# Shaping a minibinder against a glycerol-3-phosphate responsive antiterminator

The target is a glycerol-3-phosphate responsive antiterminator from Planctomycetia, possibly a single domain of the full protein.

Target sequence: MKTGRQGRSLAVKQRRTRIAMDDCLVKKIIPYVEGGVGDSADLLAKASMVFLQAGELADIPETLEPFQRPPLAKVAVMLHLDLIHGLARDEAALRYIAELDRIDGIITVHQHLVSAARRHGLLTVVRLFIQDTRAVGRGIGVIEKSMPDAIEMLPSVAAIEVADRFQQLHIPRIAGGLIYNLNAIQRVLDSGCRAASTSNRELWGFNDR

The starting design is a 79-residue helical minibinder: GLSEAERIKKILEKLNEAFDLLDEINEVVEDEELKKEYDDQMTVAARIFLAFMRGDYSEELLKEAEELVESAKKLKAKV

Structure prediction before any mutation:
Amino acid sequence: MKTGRQGRSLAVKQRRTRIAMDDCLVKKIIPYVEGGVGDSADLLAKASMVFLQAGELADIPETLEPFQRPPLAKVAVMLHLDLIHGLARDEAALRYIAELDRIDGIITVHQHLVSAARRHGLLTVVRLFIQDTRAVGRGIGVIEKSMPDAIEMLPSVAAIEVADRFQQLHIPRIAGGLIYNLNAIQRVLDSGCRAASTSNRELWGFNDR
Amino acid sequence: GLSEAERIKKILEKLNEAFDLLDEINEVVEDEELKKEYDDQMTVAARIFLAFMRGDYSEELLKEAEELVESAKKLKAKV
């Protein structure tokens, strides 16, 4: 007979709802998390998206663990693909990442992975290094060829300097690197970037709007 | 040995040269094995650039940048 309302396990597996890049960019500061969450969960919870770095393939599940539950369960996670030791940069790796069912997208310099990532339901951020004027032309070409969901331009001061060259593009721009204070973030936003990425924990707390 | 200022200038020159070569390769490369070589070289370029941006001006980084240029030239000859 029915034994009661409680006592039944809730172990039904739930698939994570996919989110749009625009929802990832509602907050303007993107924490770049390199050394695990530590005691920063409440700061990171103020963000709409984090960039996440793991050192090795084996570290990925542990690195994701804090993001499986409150307060970080609803924060979008973009895995920085390129520097994970032991993880290939191919479609099999993208399938593995997608099957973990917690990673919302990838960050990579490898624009050719964009279509494969999309086939596996992953958002894409392509990183662009702006060291001179030729890098601007390269960046425009990358966007036109691969059409990622967003670009991250590094360093942030270069992204500000060249903003007029990217103004006509439809893809959201994120600026990162060499961001030390709120004034630098404001300059990034004033240039037309949708967000600024930073590993500076002191800045993560300012996403309260 | 080069002074730090000369190393900084040289590393930037090598990175720019490498990115130019890699752009040229990317425009024409079709072979899947060569695309994998291209991807590996782009990963190295990105690592060198990020290290440089963080203040690494060592002889070791210059050597890595020089080796990258030579690898890119070799790959370009194959495409």
């Amino acid at each position: 007979m029915k034994t009661g309302r409680q006592g039944r396990s809730l172990a039904v597996k739930q698939r994570r709802t996919r989110i749009a890049m625009d929802d990832c960019l509602v907050k303007k500061i993107i924490p770049y998390v390199e050394g695990g969450v530590g005691d920063s969960a409440d700061l990171l919870a103020k963000a709409s998206m984090v960039f996440l770095q793991a050192g090795e393939l084996a570290d990925i599940p542990e690195t994701l663990e804090p993001f499986q539950r409150p307060p970080l369960a609803k924060v979008a996670v973009m895995l920085h693909l390129d520097l994970i030791h032991g993880l290939a940069r191919d479609e099999a790796a993208l399938r593995y990442i997608a099957e973990l069912d917690r990673i919302d997208g990838i960050i990579t310099v490898h624009q050719h992975l964009v279509s494969a990532a999309r086939r596996h339901g992953l958002l894409t951020v392509v990183r662009l290094f702006i060291q001179d004027t030729r890098a601007v032309g390269r960046g425009i070409g990358v966007i036109e060829k691969s059409m990622p969901d967003a670009i991250e331009m590094l360093p942030s001061v270069a992204a500000i300097e060249v903003a007029d060259r990217f103004q006509q593009l439809h893809i959201p721009r994120i600026a990162g690197g060499l961001i030390y204070n709120l004034n630098a973030i404001q300059r990034v936003l004033d240039s037309g970037c949708r967000a600024a990425s930073t590993s500076n924990r002191e800045l993560w707390g300012f996403n309260d709007r | 040995g080069l002074s730090e200022a000369e190393r900084i200038k040289k590393i930037l020159e090598k990175l720019n040269e490498a990115f130019d070569l890699l752009d040229e390769i990317n425009e024409v490369v079709e072979d899947e094995e060569l695309k994998k070589e291209y991807d590996d070289q782009m990963t190295v370029a990105a690592r060198i650039f990020l290290a440089f941006m963080r203040g690494d001006y060592s002889e070791e980084l210059l050597k890595e940048a020089e080796e990258l240029v030579e690898s890119a030239k070799k790959l370009k000859a194959k495409v």

The target's site combines a polar patch (Arg89, His110, His112), a largely nonpolar surface (Phe129, Pro155, Leu178) and a stretch of polar and charged residues (Gln131, Asp132, Arg134, Arg138). The binder's first helix lies along that stretch, while its second covers the other two regions. Every structure and binding outcome here comes from prediction, and none has been measured.

Each trial makes a substitution in the reference, the best design so far, which at first is the starting design.

## The polar contacts and the nonpolar surface

Trial 1. Binder Asp40 forms a salt bridge with target Arg89. What happens when D40Y trades the charge for an aromatic ring?

Result: The variant is predicted to bind about as well, so the reference stands. Tyr40 finds no lasting partner, which suggests that this salt bridge contributes little.

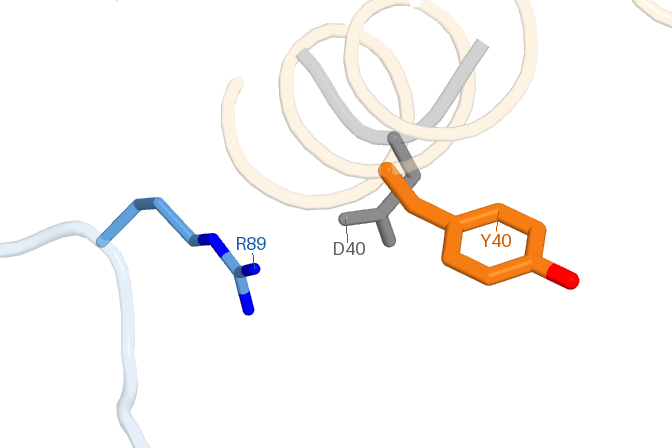
D40Y beside target Arg89, with the old side chain gray, the new one orange and the target residue blue. Here and below, any dashes link polar atoms that lie close in one sampled model; the description keeps to bonds found in a majority of the models.

Trial 2. Binder Met53 rests against target Pro155 and Leu178. How does M53K, similar in length but charged, compare?

Result: It is predicted to weaken binding and is set aside. The variant cannot be placed reliably on the target, so its contacts are unknown. A likely cause is the cost of stripping water from a charge against a nonpolar surface.

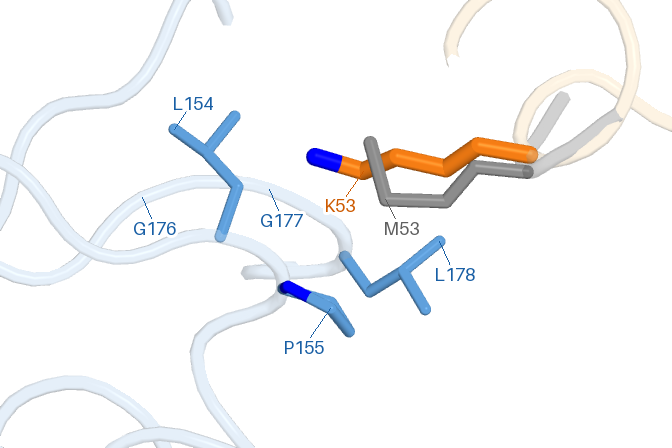
M53K overlaid on the earlier design's pose, with target Leu154, Pro155 and Leu178.

Trial 3. In the first helix, binder Asn16 hydrogen-bonds to target Asp132. What does the longer amide of N16Q do?

Result: Predicted binding is essentially unchanged. Gln16 gives up the hydrogen bond and leans on target Gln131, perhaps an even trade.

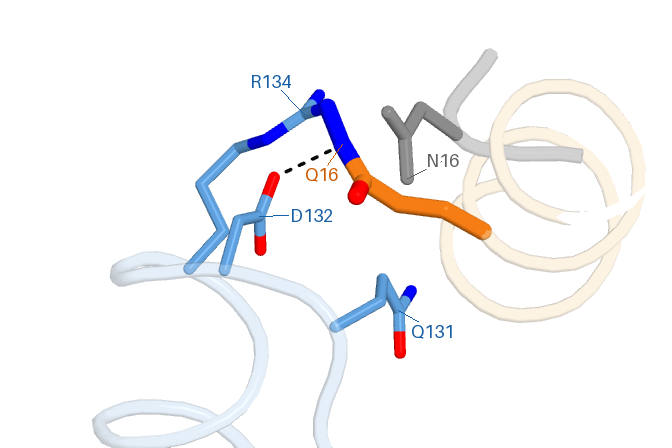
N16Q with target Gln131, Asp132 and Arg134.

Trial 4. Binder Phe49 contacts target Phe129, Gln131 and Pro155. What follows when F49V shrinks it?

Result: The design is predicted to bind much as before. Val49 keeps only Phe129. Elsewhere, binder Leu12 and Ala46 reach target Gln131 and Asp82, respectively, and binder Glu27 pairs with target Lys145, which may offset the missing ring.

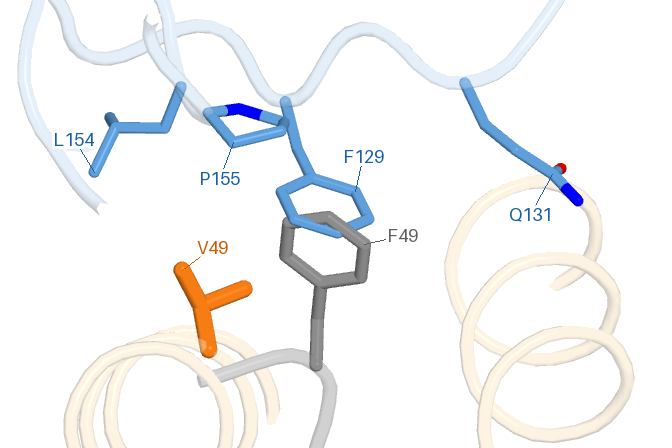
F49V with target Phe129, Gln131, Leu154 and Pro155.

## The histidine pair and the far end of the second helix

Trial 5. Binder Asp39 lies against target His110 and hydrogen-bonds to His112. What if D39A leaves only a methyl group?

Result: No real change in binding is predicted. Ala39 only grazes the histidines, while binder Ala46 gains target Val109 and binder Leu50 gains target Arg127. The carboxylate seems to bring little net benefit.

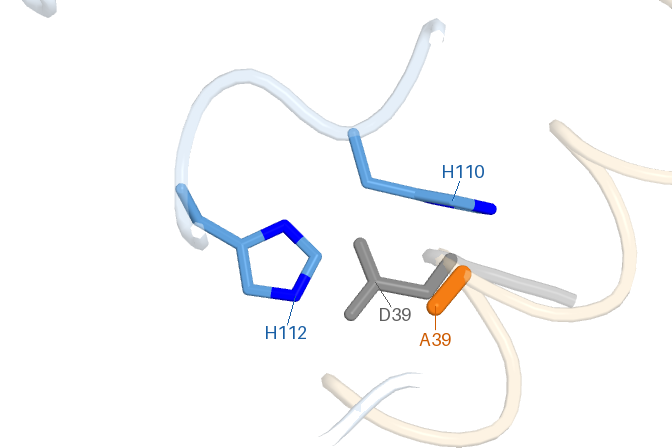
D39A with target His110 and His112.

Trial 6. Binder Met53 still sits on target Pro155 and Leu178. How does the short, branched side chain of M53V fare?

Result: It is predicted to bind on a par with the reference. Val53 touches target Leu154 and Gly177 instead, and binder Leu12 picks up target Gln131. This surface apparently accepts more than one nonpolar arrangement.

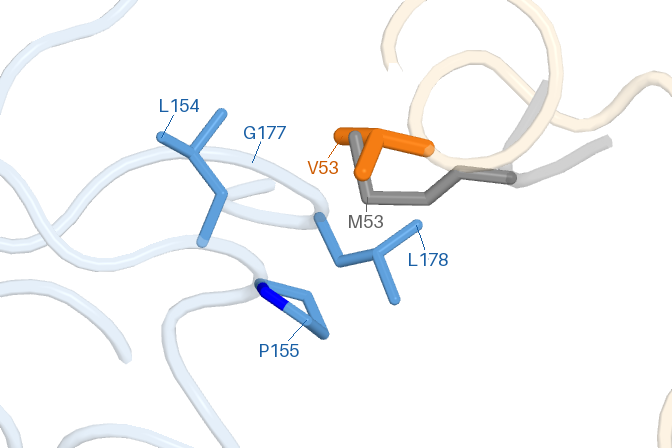
M53V with target Leu154, Pro155, Gly177 and Leu178.

Trial 7. D39N keeps the shape of binder Asp39 but removes its charge. Does that matter to its target partners, His110 and His112?

Result: Predicted binding stays level. Asn39 holds no stable contact, and the salt bridge from binder Asp40 to target Arg89 disappears, again suggesting that both aspartates are dispensable.

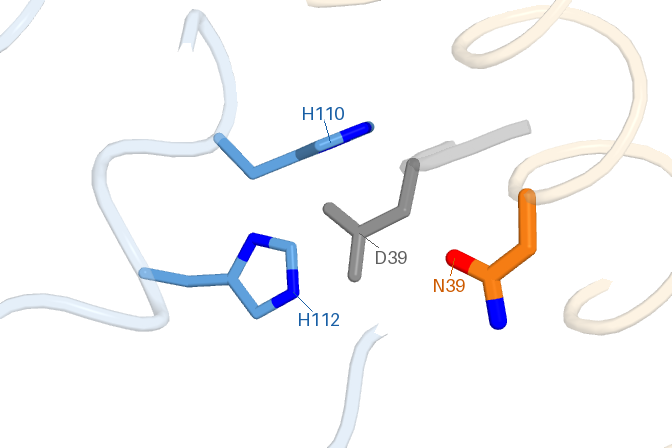
D39N with target His110 and His112.

Trial 8. Binder Arg54 makes a salt bridge with target Glu34. What comes of R54N, which is shorter and neutral?

Result: The substitution is predicted neither to strengthen nor to weaken binding. Asn54 hardly reaches Glu34. Ion pairs often gain little when water competes for them, which may apply here.

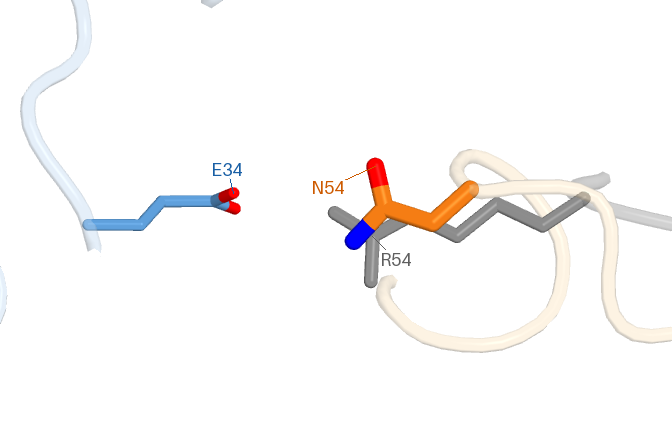
R54N with target Glu34.

## The contact face of the second helix

Trial 9. Binder Met42 only brushes target Val109 and His110. What does the branched side chain of M42I change?

Result: The variant is predicted to bind about equally well. Ile42 settles against both residues, and binder Asp39 gains a salt bridge to target Arg89. These added contacts do not explain the flat outcome.

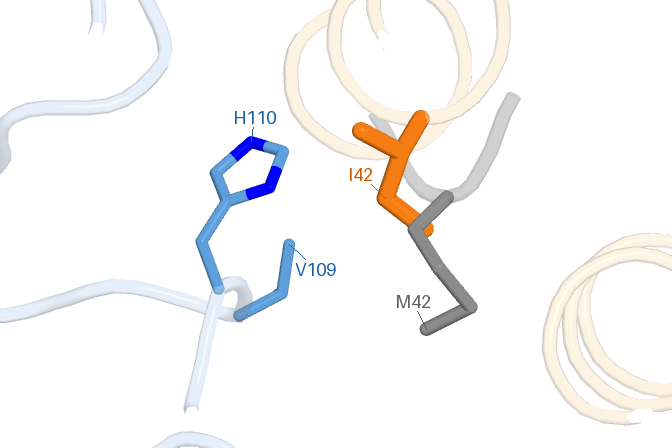
M42I with target Val109 and His110.

Trial 10. M53F puts a ring where binder Met53 meets target Pro155 and Leu178. How does the surface respond?

Result: Binding is predicted to hold steady, with Phe53 touching the same residues. Taken with valine and lysine, this suggests that nonpolar character matters more here than size.

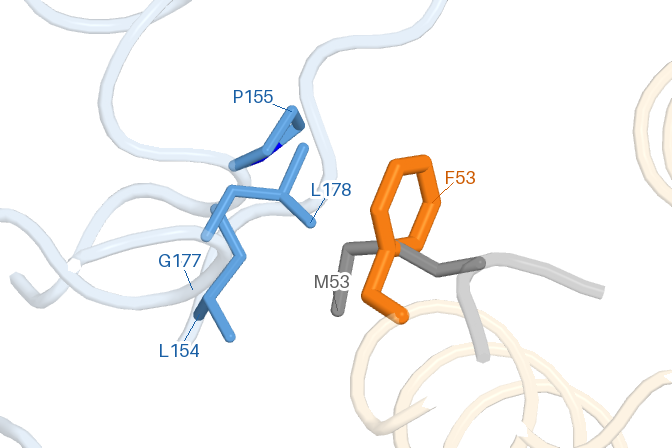
M53F with target Leu154, Pro155, Gly177 and Leu178.

Trial 11. Binder Leu50 leans on target Phe129. What happens when L50F makes it aromatic too?

Result: The prediction is for similar binding. Phe50 lies against target Arg127 instead, and binder Glu27 pairs with target Lys145. The new contacts may simply replace the old one.

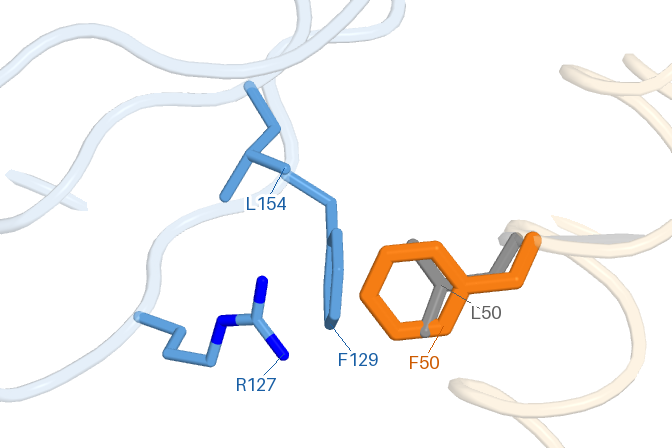
L50F with target Arg127, Phe129 and Leu154.

## Around target Arg89 and His110

Trial 12. Tryptophan can stack against arginine. What does D40W do in place of the salt bridge from binder Asp40 to target Arg89?

Result: Predicted binding is about the same, and the starting design remains the reference. Trp40, like tyrosine, makes no persistent contact, although binder Glu27 again pairs with target Lys145. Position 40 seems poorly placed for stacking.

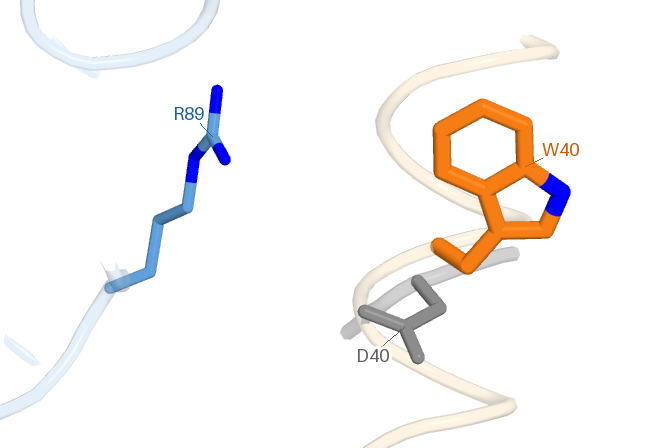
D40W with target Arg89.

Trial 13. Binder Asp39 touches target His110 and hydrogen-bonds to His112. How does D39T, with a hydroxyl and a methyl group, compare?

Result: D39T is predicted to bind far better and becomes the reference. Thr39 keeps the hydrogen bond and nestles against target Arg89, His110 and His112. Binder Ala46 gains target Val109, while binder Asp40 loses its salt bridge. Removing the charge cannot be the whole explanation, since alanine and asparagine also do that. Threonine probably benefits from being neutral while both fitting closely and hydrogen-bonding.

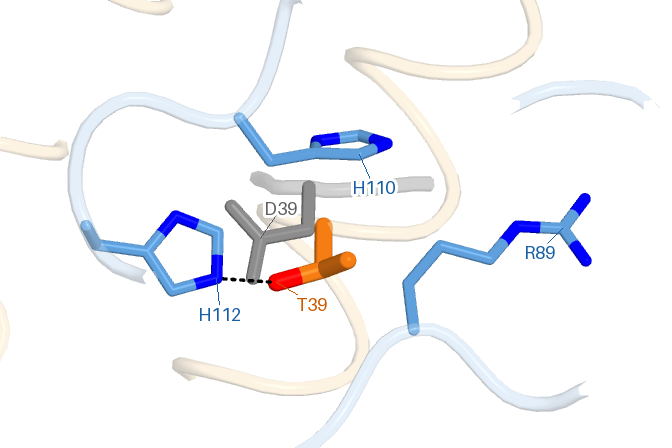
D39T with target Arg89, His110 and His112.

Trial 14. One helical turn along, binder Thr43 hydrogen-bonds to target His110 in this reference. What does T43D do by placing a negative charge near both target Arg89 and target Asp82?

Result: It is predicted to strengthen binding greatly, and the reference now carries D39T/T43D. Asp43 keeps the hydrogen bond and forms a salt bridge with Arg89, an attraction that apparently outweighs repulsion from Asp82. Other shifts may contribute: binder Asp40 regains Arg89, and binder Asn16 adds a hydrogen bond to target Gln131 and a contact with target Arg134. Binder Arg54 loses its bridge to target Glu34.

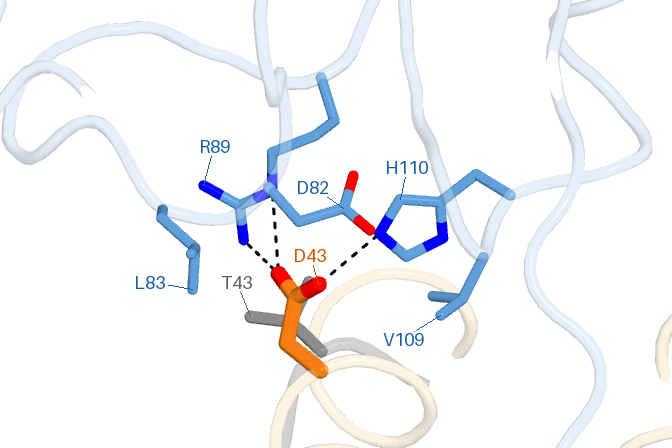
T43D with target Asp82, Arg89, Val109 and His110.

Trial 15. Binder Thr39 now sits against target His110 and His112, hydrogen-bonding to the latter. What does T39E, a longer acid within reach of target Arg89, bring?

Result: The variant is predicted to bind far worse, so threonine stays. Glu39 keeps the histidine contacts and adds a salt bridge to Arg89, so its own contacts do not explain the loss. Farther away, binder Phe49 gains target Pro155, but binder Leu12 and Asn16 lose their hold on target Gln131. A long acid beside binder Asp40 and Asp43 may crowd negative charge and shift the first helix.

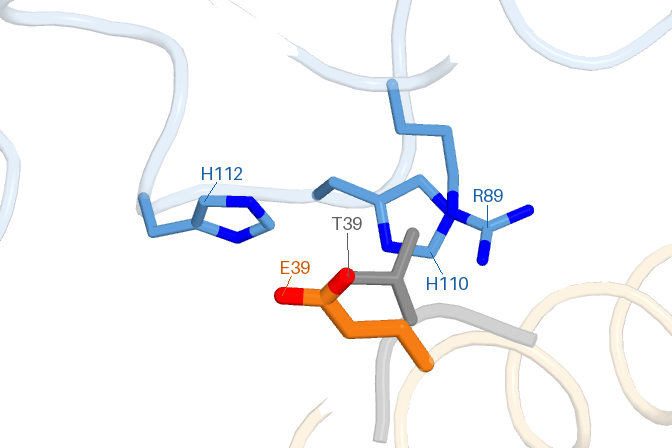
T39E with target Arg89, His110 and His112.

## The whole interface

The best design carries D39T/T43D and is predicted to bind far better than the start.

Final sequence: GLSEAERIKKILEKLNEAFDLLDEINEVVEDEELKKEYTDQMDVAARIFLAFMRGDYSEELLKEAEELVESAKKLKAKV

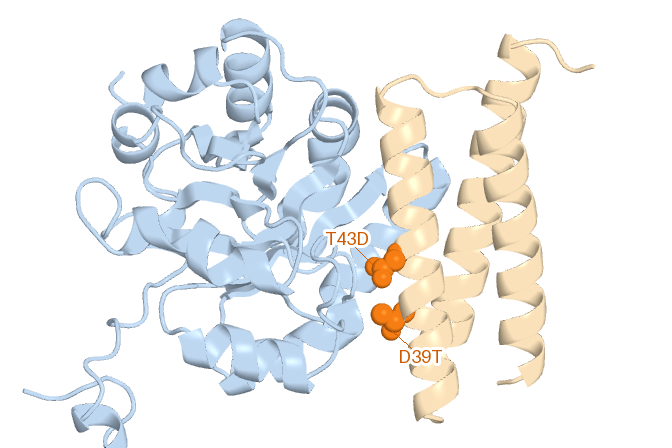
The final complex, with the target pale blue, the binder pale orange and the side chains of D39T/T43D as orange spheres.

The predictions favor a precise fit to the target's polar patch. At binder position 39 they favor threonine, small, neutral and able to hydrogen-bond to target His112. Alongside it, they favor aspartate at position 43, linking target Arg89 and His110.

Binder Ala46, Phe49, Leu50 and Met53 cover the nonpolar surface, with some latitude in size at 49, 50 and 53. In the first helix, binder Asn16 supplies hydrogen bonds, Phe19 meets target Phe129, and Asp20 and Glu27 pair with the target's basic residues, though of these only position 16 is tested.

The salt bridges from binder positions 40 and 54 look optional, and large rings at 40 bring no predicted gain. The choices to avoid are lysine at 53 and, at least alongside Asp43, glutamate at 39, despite the salt bridge it adds.